User: The target is a spore coat protein from Clostridium: MNDVTKFTPHETLELHELLNTGVLGVKKLNATIGMVQDEELKQFMQTTLNTKKSSVNDIQSTVSKIQNV

The starting design is a 92-residue minibinder: SFLNKVRKLAKMQKAAYGDEEKLKEVYKFLEELRKEASDPKVKQVIERLMQLVRIAIRLAKAGSPDFAEAHNLMGDLIEILAKEVKFLEWLQ

Structure prediction before any mutation:
């Protein structure tokens, strides 16, 4: 019995959607942090970016463990 | 439903652009949502939103051009919150 590698096709598509949304969020924050002058807002954006990168990595690891061929 | 309250939050935030008093109302509504949220990840997003709203209130008071970016980010986080809540309701 497979652990994390037994997803339905629908669940697999939802994971790819979450990954794509997360990657776009990281790109948006990367592009906009440098435009902000307020240091508190900039630090908030940096923390948010770091959290999103970690979430994207977790989703990517889960997707990589899917071995349905 | 909790999702309907998150949608109300989105409307309140859109109406609060540059308005310190309406942003304080958004903050108070977020406090109530935090009390109602049961999922720890949802609570975390709400707490991040509350921190951002406090920053936005200060920027609105100061007339800072950075307010626009803070307001846009609030909208993005609220949409993420709505999607997370919708997903959790779907799982049940």
């Amino acid at each position: 019995m497979n652990d994390v590698t037994k997803f339905t096709p629908h669940e697999t598509l939802e994971l790819h959607e979450l990954l794509n949304t997360g990657v776009l969020g990281v790109k948006k924050l990367n592009a906009t942090i440098g435009m902000v002058q307020d240091e508190e807002l900039k630090q908030f954006m940096q923390t948010t970016l770091n959290t999103k990168k970690s979430s994207v990595n977790d989703i990517q690891s889960t997707v990589s463990k899917i071995q349905n061929v | 439903s909790f999702l309907n309250k998150v949608r109300k939050l989105a409307k309140m935030q859109k109406a609060a652009y540059g308005d310190e008093e309406k942003l304080k109302e958004v903050y108070k509504f977020l406090e109530e949502l935090r009390k109602e949220a049961s999922d720890p990840k949802v609570k975390q997003v709400i707490e991040r939103l509350m921190q951002l709203v406090r920053i936005a209130i200060r920027l609105a008071k100061a007339g800072s051009p950075d307010f626009a970016e803070a307001h846009n980010l609030m909208g993005d986080l609220i949409e993420i919150l709505a999607k997370e809540v919708k997903f959790l309701e779907w799982l049940q």

Where do they meet?

Advisor: The target's site is mostly helical, with hydrophobic residues such as Leu18, Leu41 and Phe44 among charged ones such as Lys28, Asp38, Glu40 and Lys52. The binder faces it with helices 3 and 4. All structures and effects described here are a model's predictions, plausible but not verified by measurement.

User: Should the binder mutations Glu69Ile and Leu73Thr, made together, be avoided?

Advisor: Not necessarily; the pair is predicted to be neutral. On helix 4, Ile69 keeps the glutamate's contacts with target Thr32 and Val36 and adds Met35, Leu41 and Met45. The smaller Thr73, however, only grazes target Phe44, where leucine packed. A gain may offset a loss. The starting design remains the parent, the best design so far.

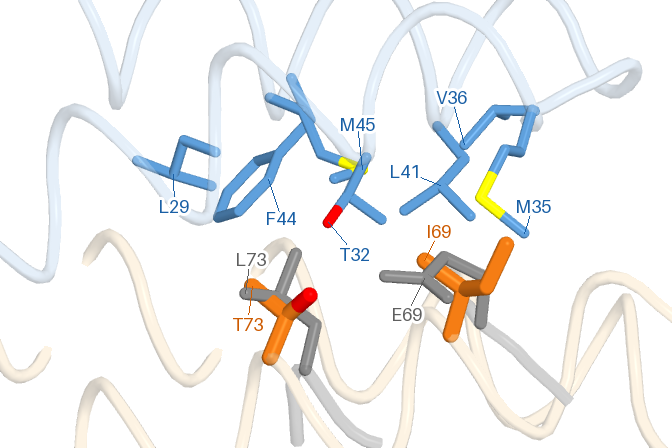
Glu69Ile and Leu73Thr near target Thr32, Val36, Phe44 and Met45, with old side chains gray, new ones orange and target residues blue. Here and below, any dashes link polar atoms that lie close in one sampled model; a bond that most other predictions lack is treated as absent in the text.

User: Can the Val45Glu mutant out-bind the parent?

Advisor: Yes, it is predicted to, and it becomes the new parent. The valine on helix 3 has no lasting target contact, while glutamate just reaches target Lys52. Elsewhere, binder Ile80 meets target Thr21, and binder Lys86 forms a salt bridge with target Glu14. Attraction to the lysine may contribute, though the direct contact is light.

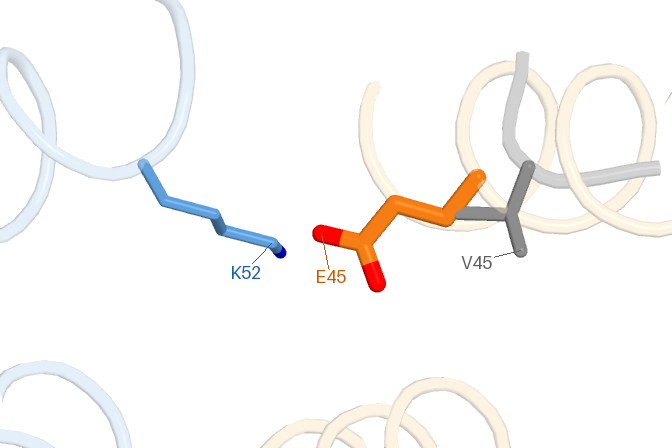
Val45Glu with target Lys52.

User: Would Arg58Lys outcompete the parent for the target?

Advisor: Plausibly not; they look evenly matched in the model. Either side chain reaches from helix 3 to form salt bridges with target Asp38 and Glu40, so lysine seems to do the same job. The parent keeps arginine.

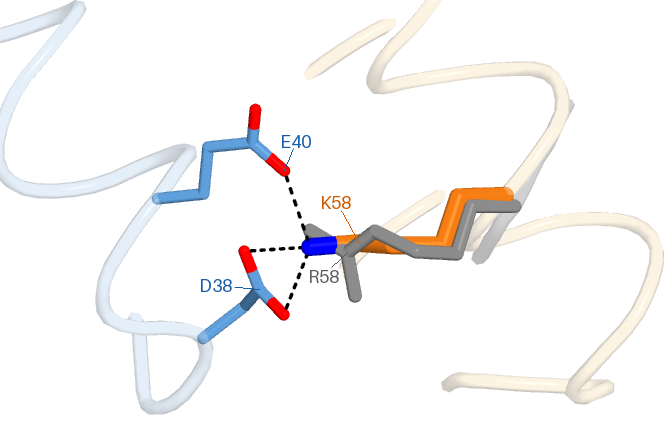
Arg58Lys with target Asp38 and Glu40.

User: True or false: Asp66Asn would outperform the parent in binding.

Advisor: False, the two are expected to tie. Like aspartate, asparagine at this helix 4 position hydrogen-bonds to the backbone of target loop residues Gln37 and Asp38, and lies against Val36. Those bonds apparently need no negative charge. Binder Asp66 stays.

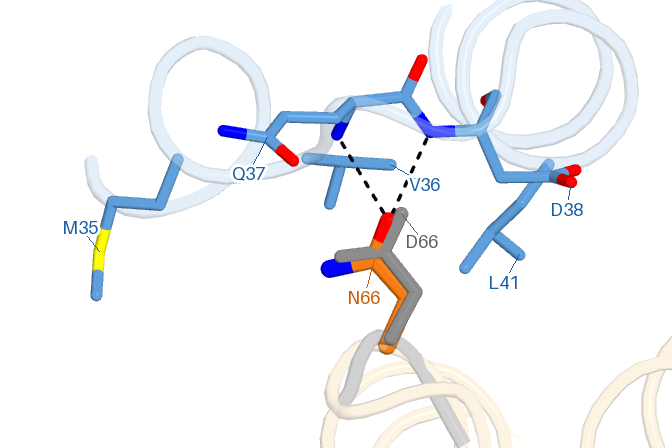
Asp66Asn with target Val36, Gln37 and Asp38.

User: Ala70Phe: keep or toss, binding-wise?

Advisor: Toss; predicted binding worsens greatly. Both residues touch target Leu41 from helix 4, but the mutant loses packing between binder Asp66 and target Asp38, binder Leu77 and target Phe44, and binder Lys86 and target Glu14. Despite some new contacts elsewhere, the ring probably needs more room than exists and shifts the helix.

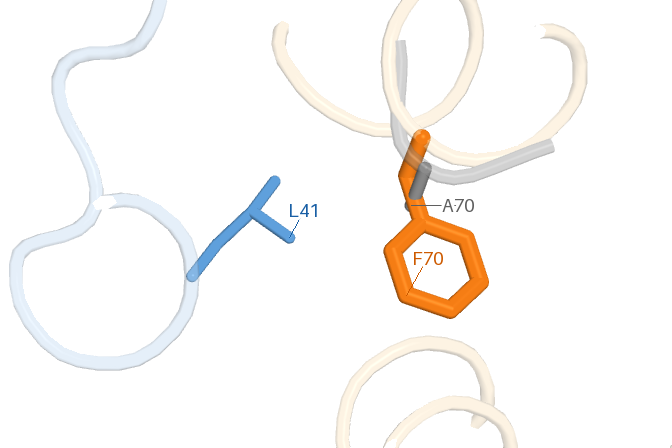
Ala70Phe with target Leu41.

User: Determine whether Gln51Leu with Asn72Glu retains, exceeds or falls short of the parent's binding.

Advisor: It retains it, by prediction. On helix 3, Leu51 rests on target Phe44 as glutamine does. On helix 4, Glu72 replaces the asparagine's hydrogen bond to target Lys28 with packing and a salt bridge. Both look chemically suitable, yet together they bring no clear gain, and neither is carried forward.

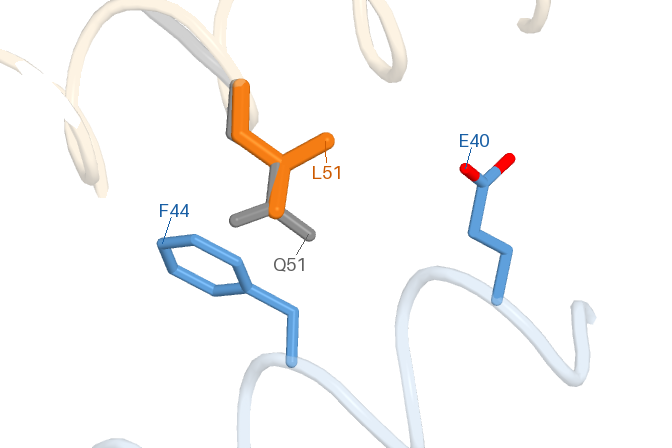
Gln51Leu with target Glu40 and Phe44.

User: Should Arg48Glu combined with Leu73Thr be avoided?

Advisor: No, it boosts predicted binding, and both mutations enter the parent. On helix 3, Arg48 hydrogen-bonds to target Thr48 and the backbone of Phe44. Glutamate gives up those bonds but still touches the ring and forms a salt bridge with target Lys52, as binder Glu45 now does too. Binder Thr73 loses the leucine's packing against target Leu29 and Phe44. Better charge matching near the lysine is a plausible reason, but neither mutation is tested alone.

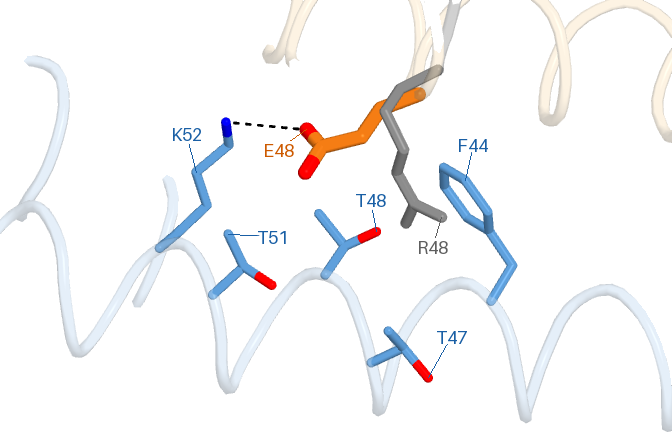
Arg48Glu with target Phe44, Thr48 and Lys52.

User: Can Leu91Gln out-bind this parent?

Advisor: No, the prediction is a tie, so leucine stays. Near the end of helix 4, it contacts target Phe7 and Glu11, whereas glutamine keeps only Glu11. Binder Glu84 also settles against target Leu18. The leucine's contact with the aromatic ring seems dispensable.

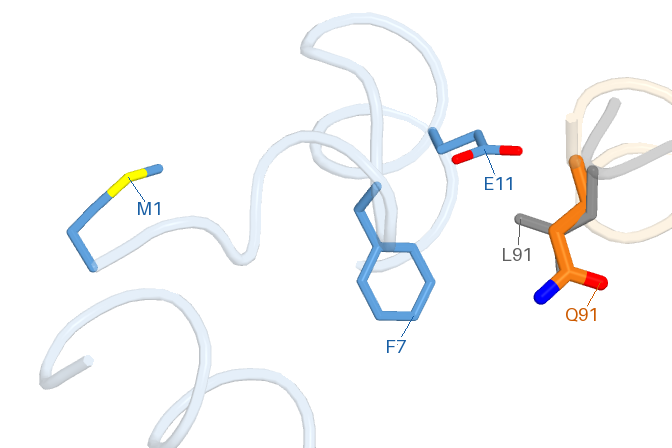
Leu91Gln with target Phe7 and Glu11.

User: Would Leu52Asp outcompete the parent?

Advisor: Plausibly not; their modelled binding is about equal, and the parent stands. Both side chains meet target Phe44 from helix 3. Binder Glu48 loses its contact with that ring, while binder Arg54 gains a salt bridge to target Glu40. Putting a charge beside a hydrophobic patch is usually costly, and the contacts don't clearly explain the tolerance.

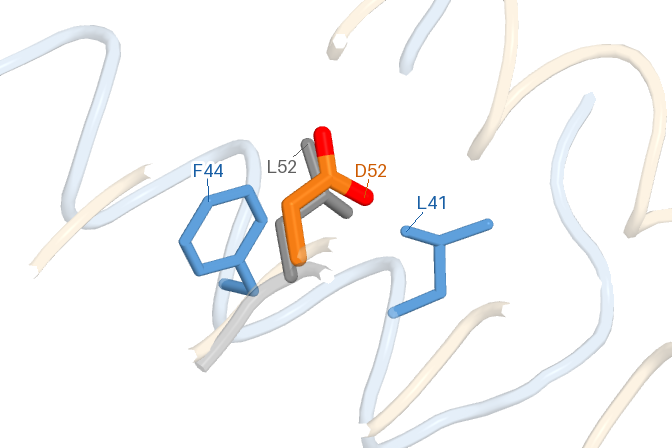
Leu52Asp with target Leu41 and Phe44.

User: True or false: Asp66Glu would bind better than the parent.

Advisor: False, they are predicted to tie. The longer glutamate keeps the backbone hydrogen bonds to target Gln37 and Asp38, though it no longer packs against the latter. As with asparagine, preserving those bonds may be enough. The parent retains aspartate.

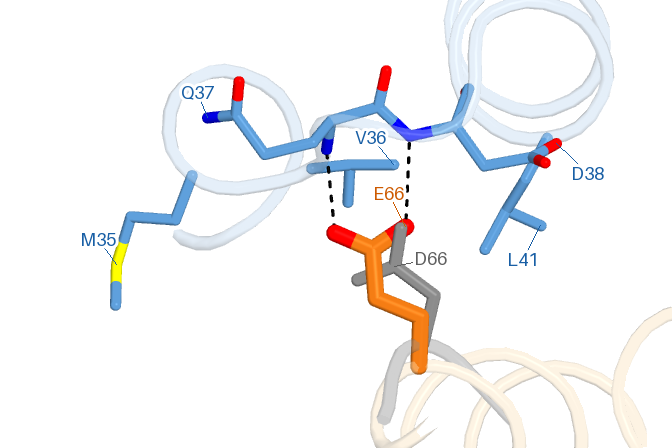
Asp66Glu with target Val36, Gln37 and Asp38.

User: Gln44Tyr: keep or toss?

Advisor: Either; computed binding is essentially unaffected. The glutamine on helix 3 only brushes target Thr51, while tyrosine lies against it and adds a hydrogen bond. That bond may merely replace one with water. The parent keeps glutamine.

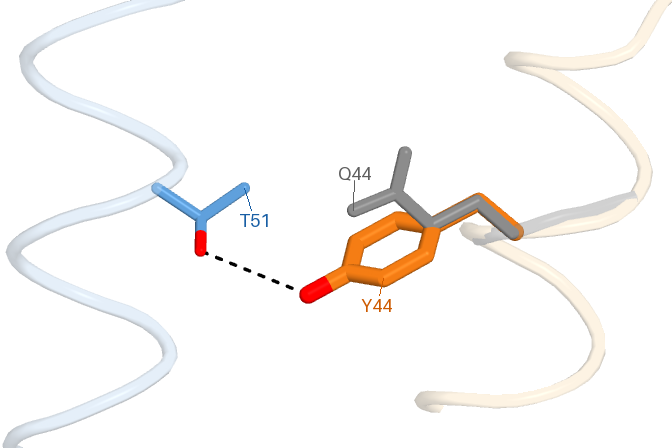
Gln44Tyr with target Thr51.

User: Does Arg58His with Glu84Ile retain, exceed or fall short of the parent's binding?

Advisor: It is expected to retain it. Histidine loses the arginine's salt bridges to target Asp38 and Glu40 and finds no stable partner. On helix 4, Ile84 packs against target Leu18, which glutamate hardly reaches. The changes may cancel, or both may be small. Neither is adopted.

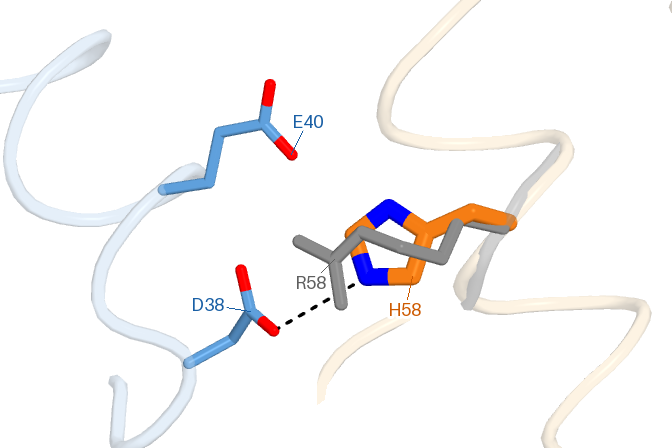
Arg58His with target Asp38 and Glu40.

User: Should Leu52Ala be avoided?

Advisor: Not necessarily; it is neutral in the model. Alanine still touches target Phe44, and binder Arg54 again pairs with target Glu40. Since aspartate is tolerated too, this position appears not to need a large hydrophobic side chain. The parent is unchanged.

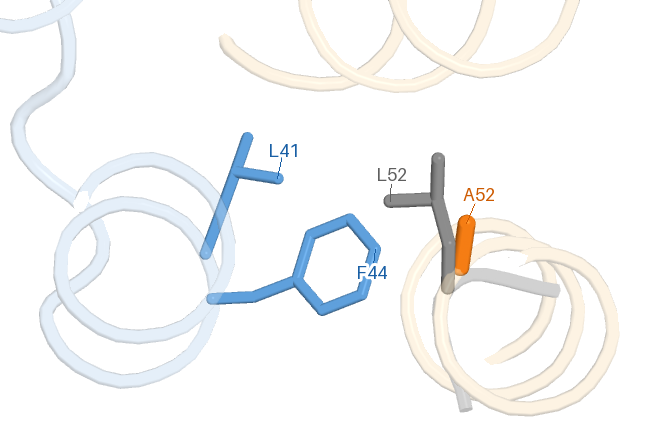
Leu52Ala with target Leu41 and Phe44.

User: Can Arg58Asn out-bind the parent?

Advisor: No, predicted binding is level. Asparagine loses the salt bridges to target Asp38 and Glu40 and only skims the latter. Those bridges therefore seem to add little, perhaps because water competes for the charges. Arginine stays.

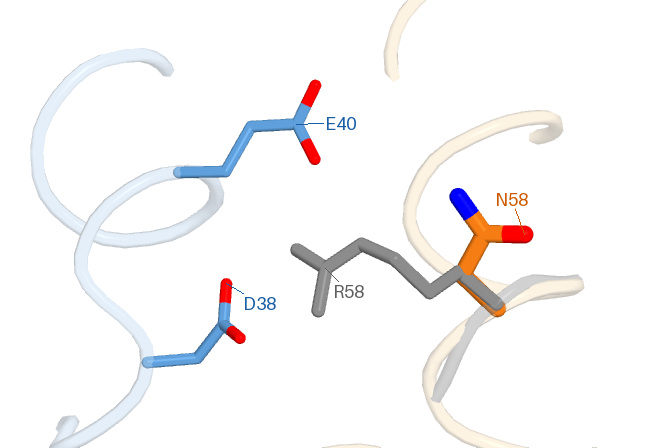
Arg58Asn with target Asp38 and Glu40.

User: Would Asp76Pro outcompete the parent for the target?

Advisor: Plausibly not; the model has them evenly matched. Proline trades the aspartate's salt bridge to target Lys28 for packing against it, and binder Glu69 loses its contacts with target Thr32 and Met45. Proline would also normally strain helix 4, so the contacts leave this tie unexplained. It is not carried forward.

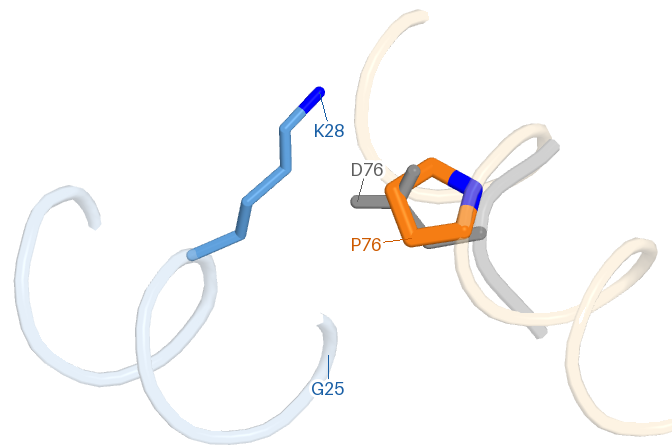
Asp76Pro with target Gly25 and Lys28.

User: True or false: Glu84Arg would outperform the parent in binding.

Advisor: True, it is predicted to, and it becomes the parent. Where glutamate scarcely meets target Leu18, arginine lies against it and hydrogen-bonds to target Ser55, which loses its bond to binder Lys41. Binder Arg54 also pairs with target Glu40. Arginine's long hydrocarbon stem and polar tip probably suit this mixed surface. Isoleucine offers the packing without the hydrogen bond and only ties, although Arg58His clouds that comparison.

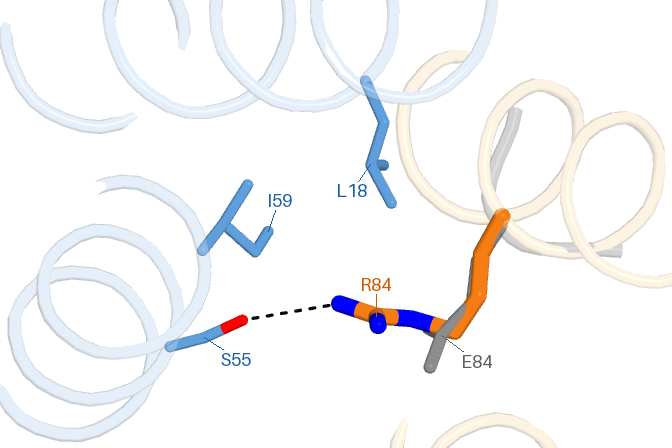
Glu84Arg with target Leu18, Ser55 and Ile59.

User: Lys83Phe: keep or toss, binding-wise?

Advisor: Toss; predicted binding worsens. On helix 4, phenylalanine keeps the lysine's contacts with target Leu18 and Thr21 and adds Glu17. Binder Lys86 gains a salt bridge to target Glu17, while binder Arg54 loses its bridge to target Glu40. An aromatic ring may suit the acidic neighbor less well than lysine does, but the contacts don't settle the cause.

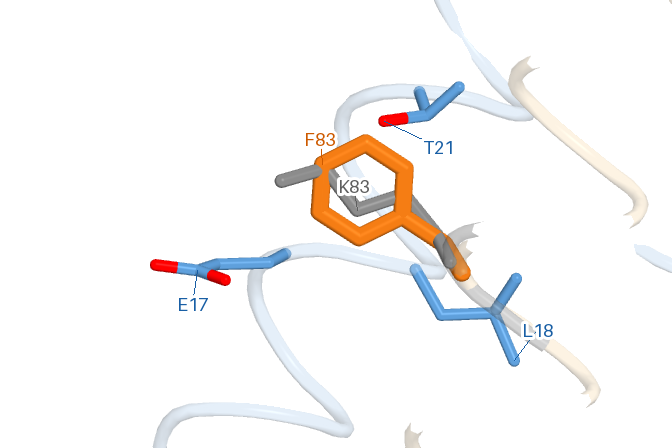
Lys83Phe with target Glu17, Leu18 and Thr21.

User: Which design is best overall?

Advisor: The one carrying Val45Glu, Arg48Glu, Leu73Thr and Glu84Arg, which is predicted to bind far better than the start and has a confidently modelled interface: SFLNKVRKLAKMQKAAYGDEEKLKEVYKFLEELRKEASDPKVKQEIEELMQLVRIAIRLAKAGSPDFAEAHNTMGDLIEILAKRVKFLEWLQ

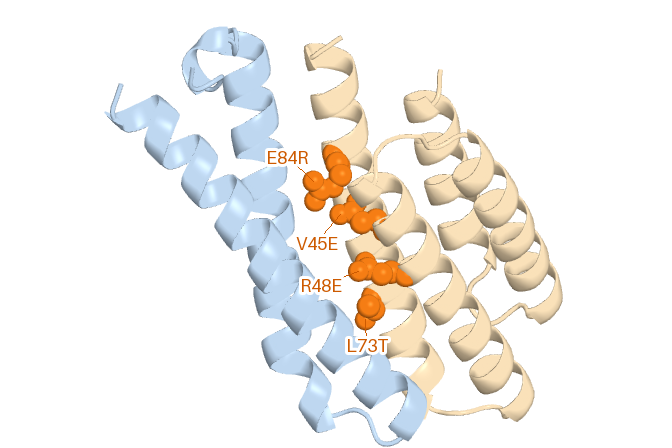
The final complex, with the target pale blue, the binder pale orange, and Val45Glu, Arg48Glu, Leu73Thr and Glu84Arg as orange spheres.

User: What does this target want from a binder?

Advisor: The predictions favor two helices that cover its hydrophobic surface, with suitable polar partners alongside. Binder Ile55, Ala70 and Leu77 cover the patch around target Leu41 and Phe44, while binder Ile80, Phe87 and Trp90 extend the interface toward the target's N-terminus. Of these, only position 70 is varied, and there small alanine is strongly favored over phenylalanine.

The favored binder has glutamates at 45 and 48 facing target Lys52, the latter supported only together with threonine at 73. It also has arginine at 84, long enough to span target Leu18 and Ser55. At binder position 66, aspartate, asparagine and glutamate all hydrogen-bond to the target's loop backbone and serve about equally. Binder positions 52, 58 and 91 tolerate the replacements tried.

The predictions argue against bulk at 70 and against swapping the lysine at 83 for phenylalanine. An added contact or salt bridge often leaves predicted binding unchanged, so it is not enough reason on its own to keep a mutation.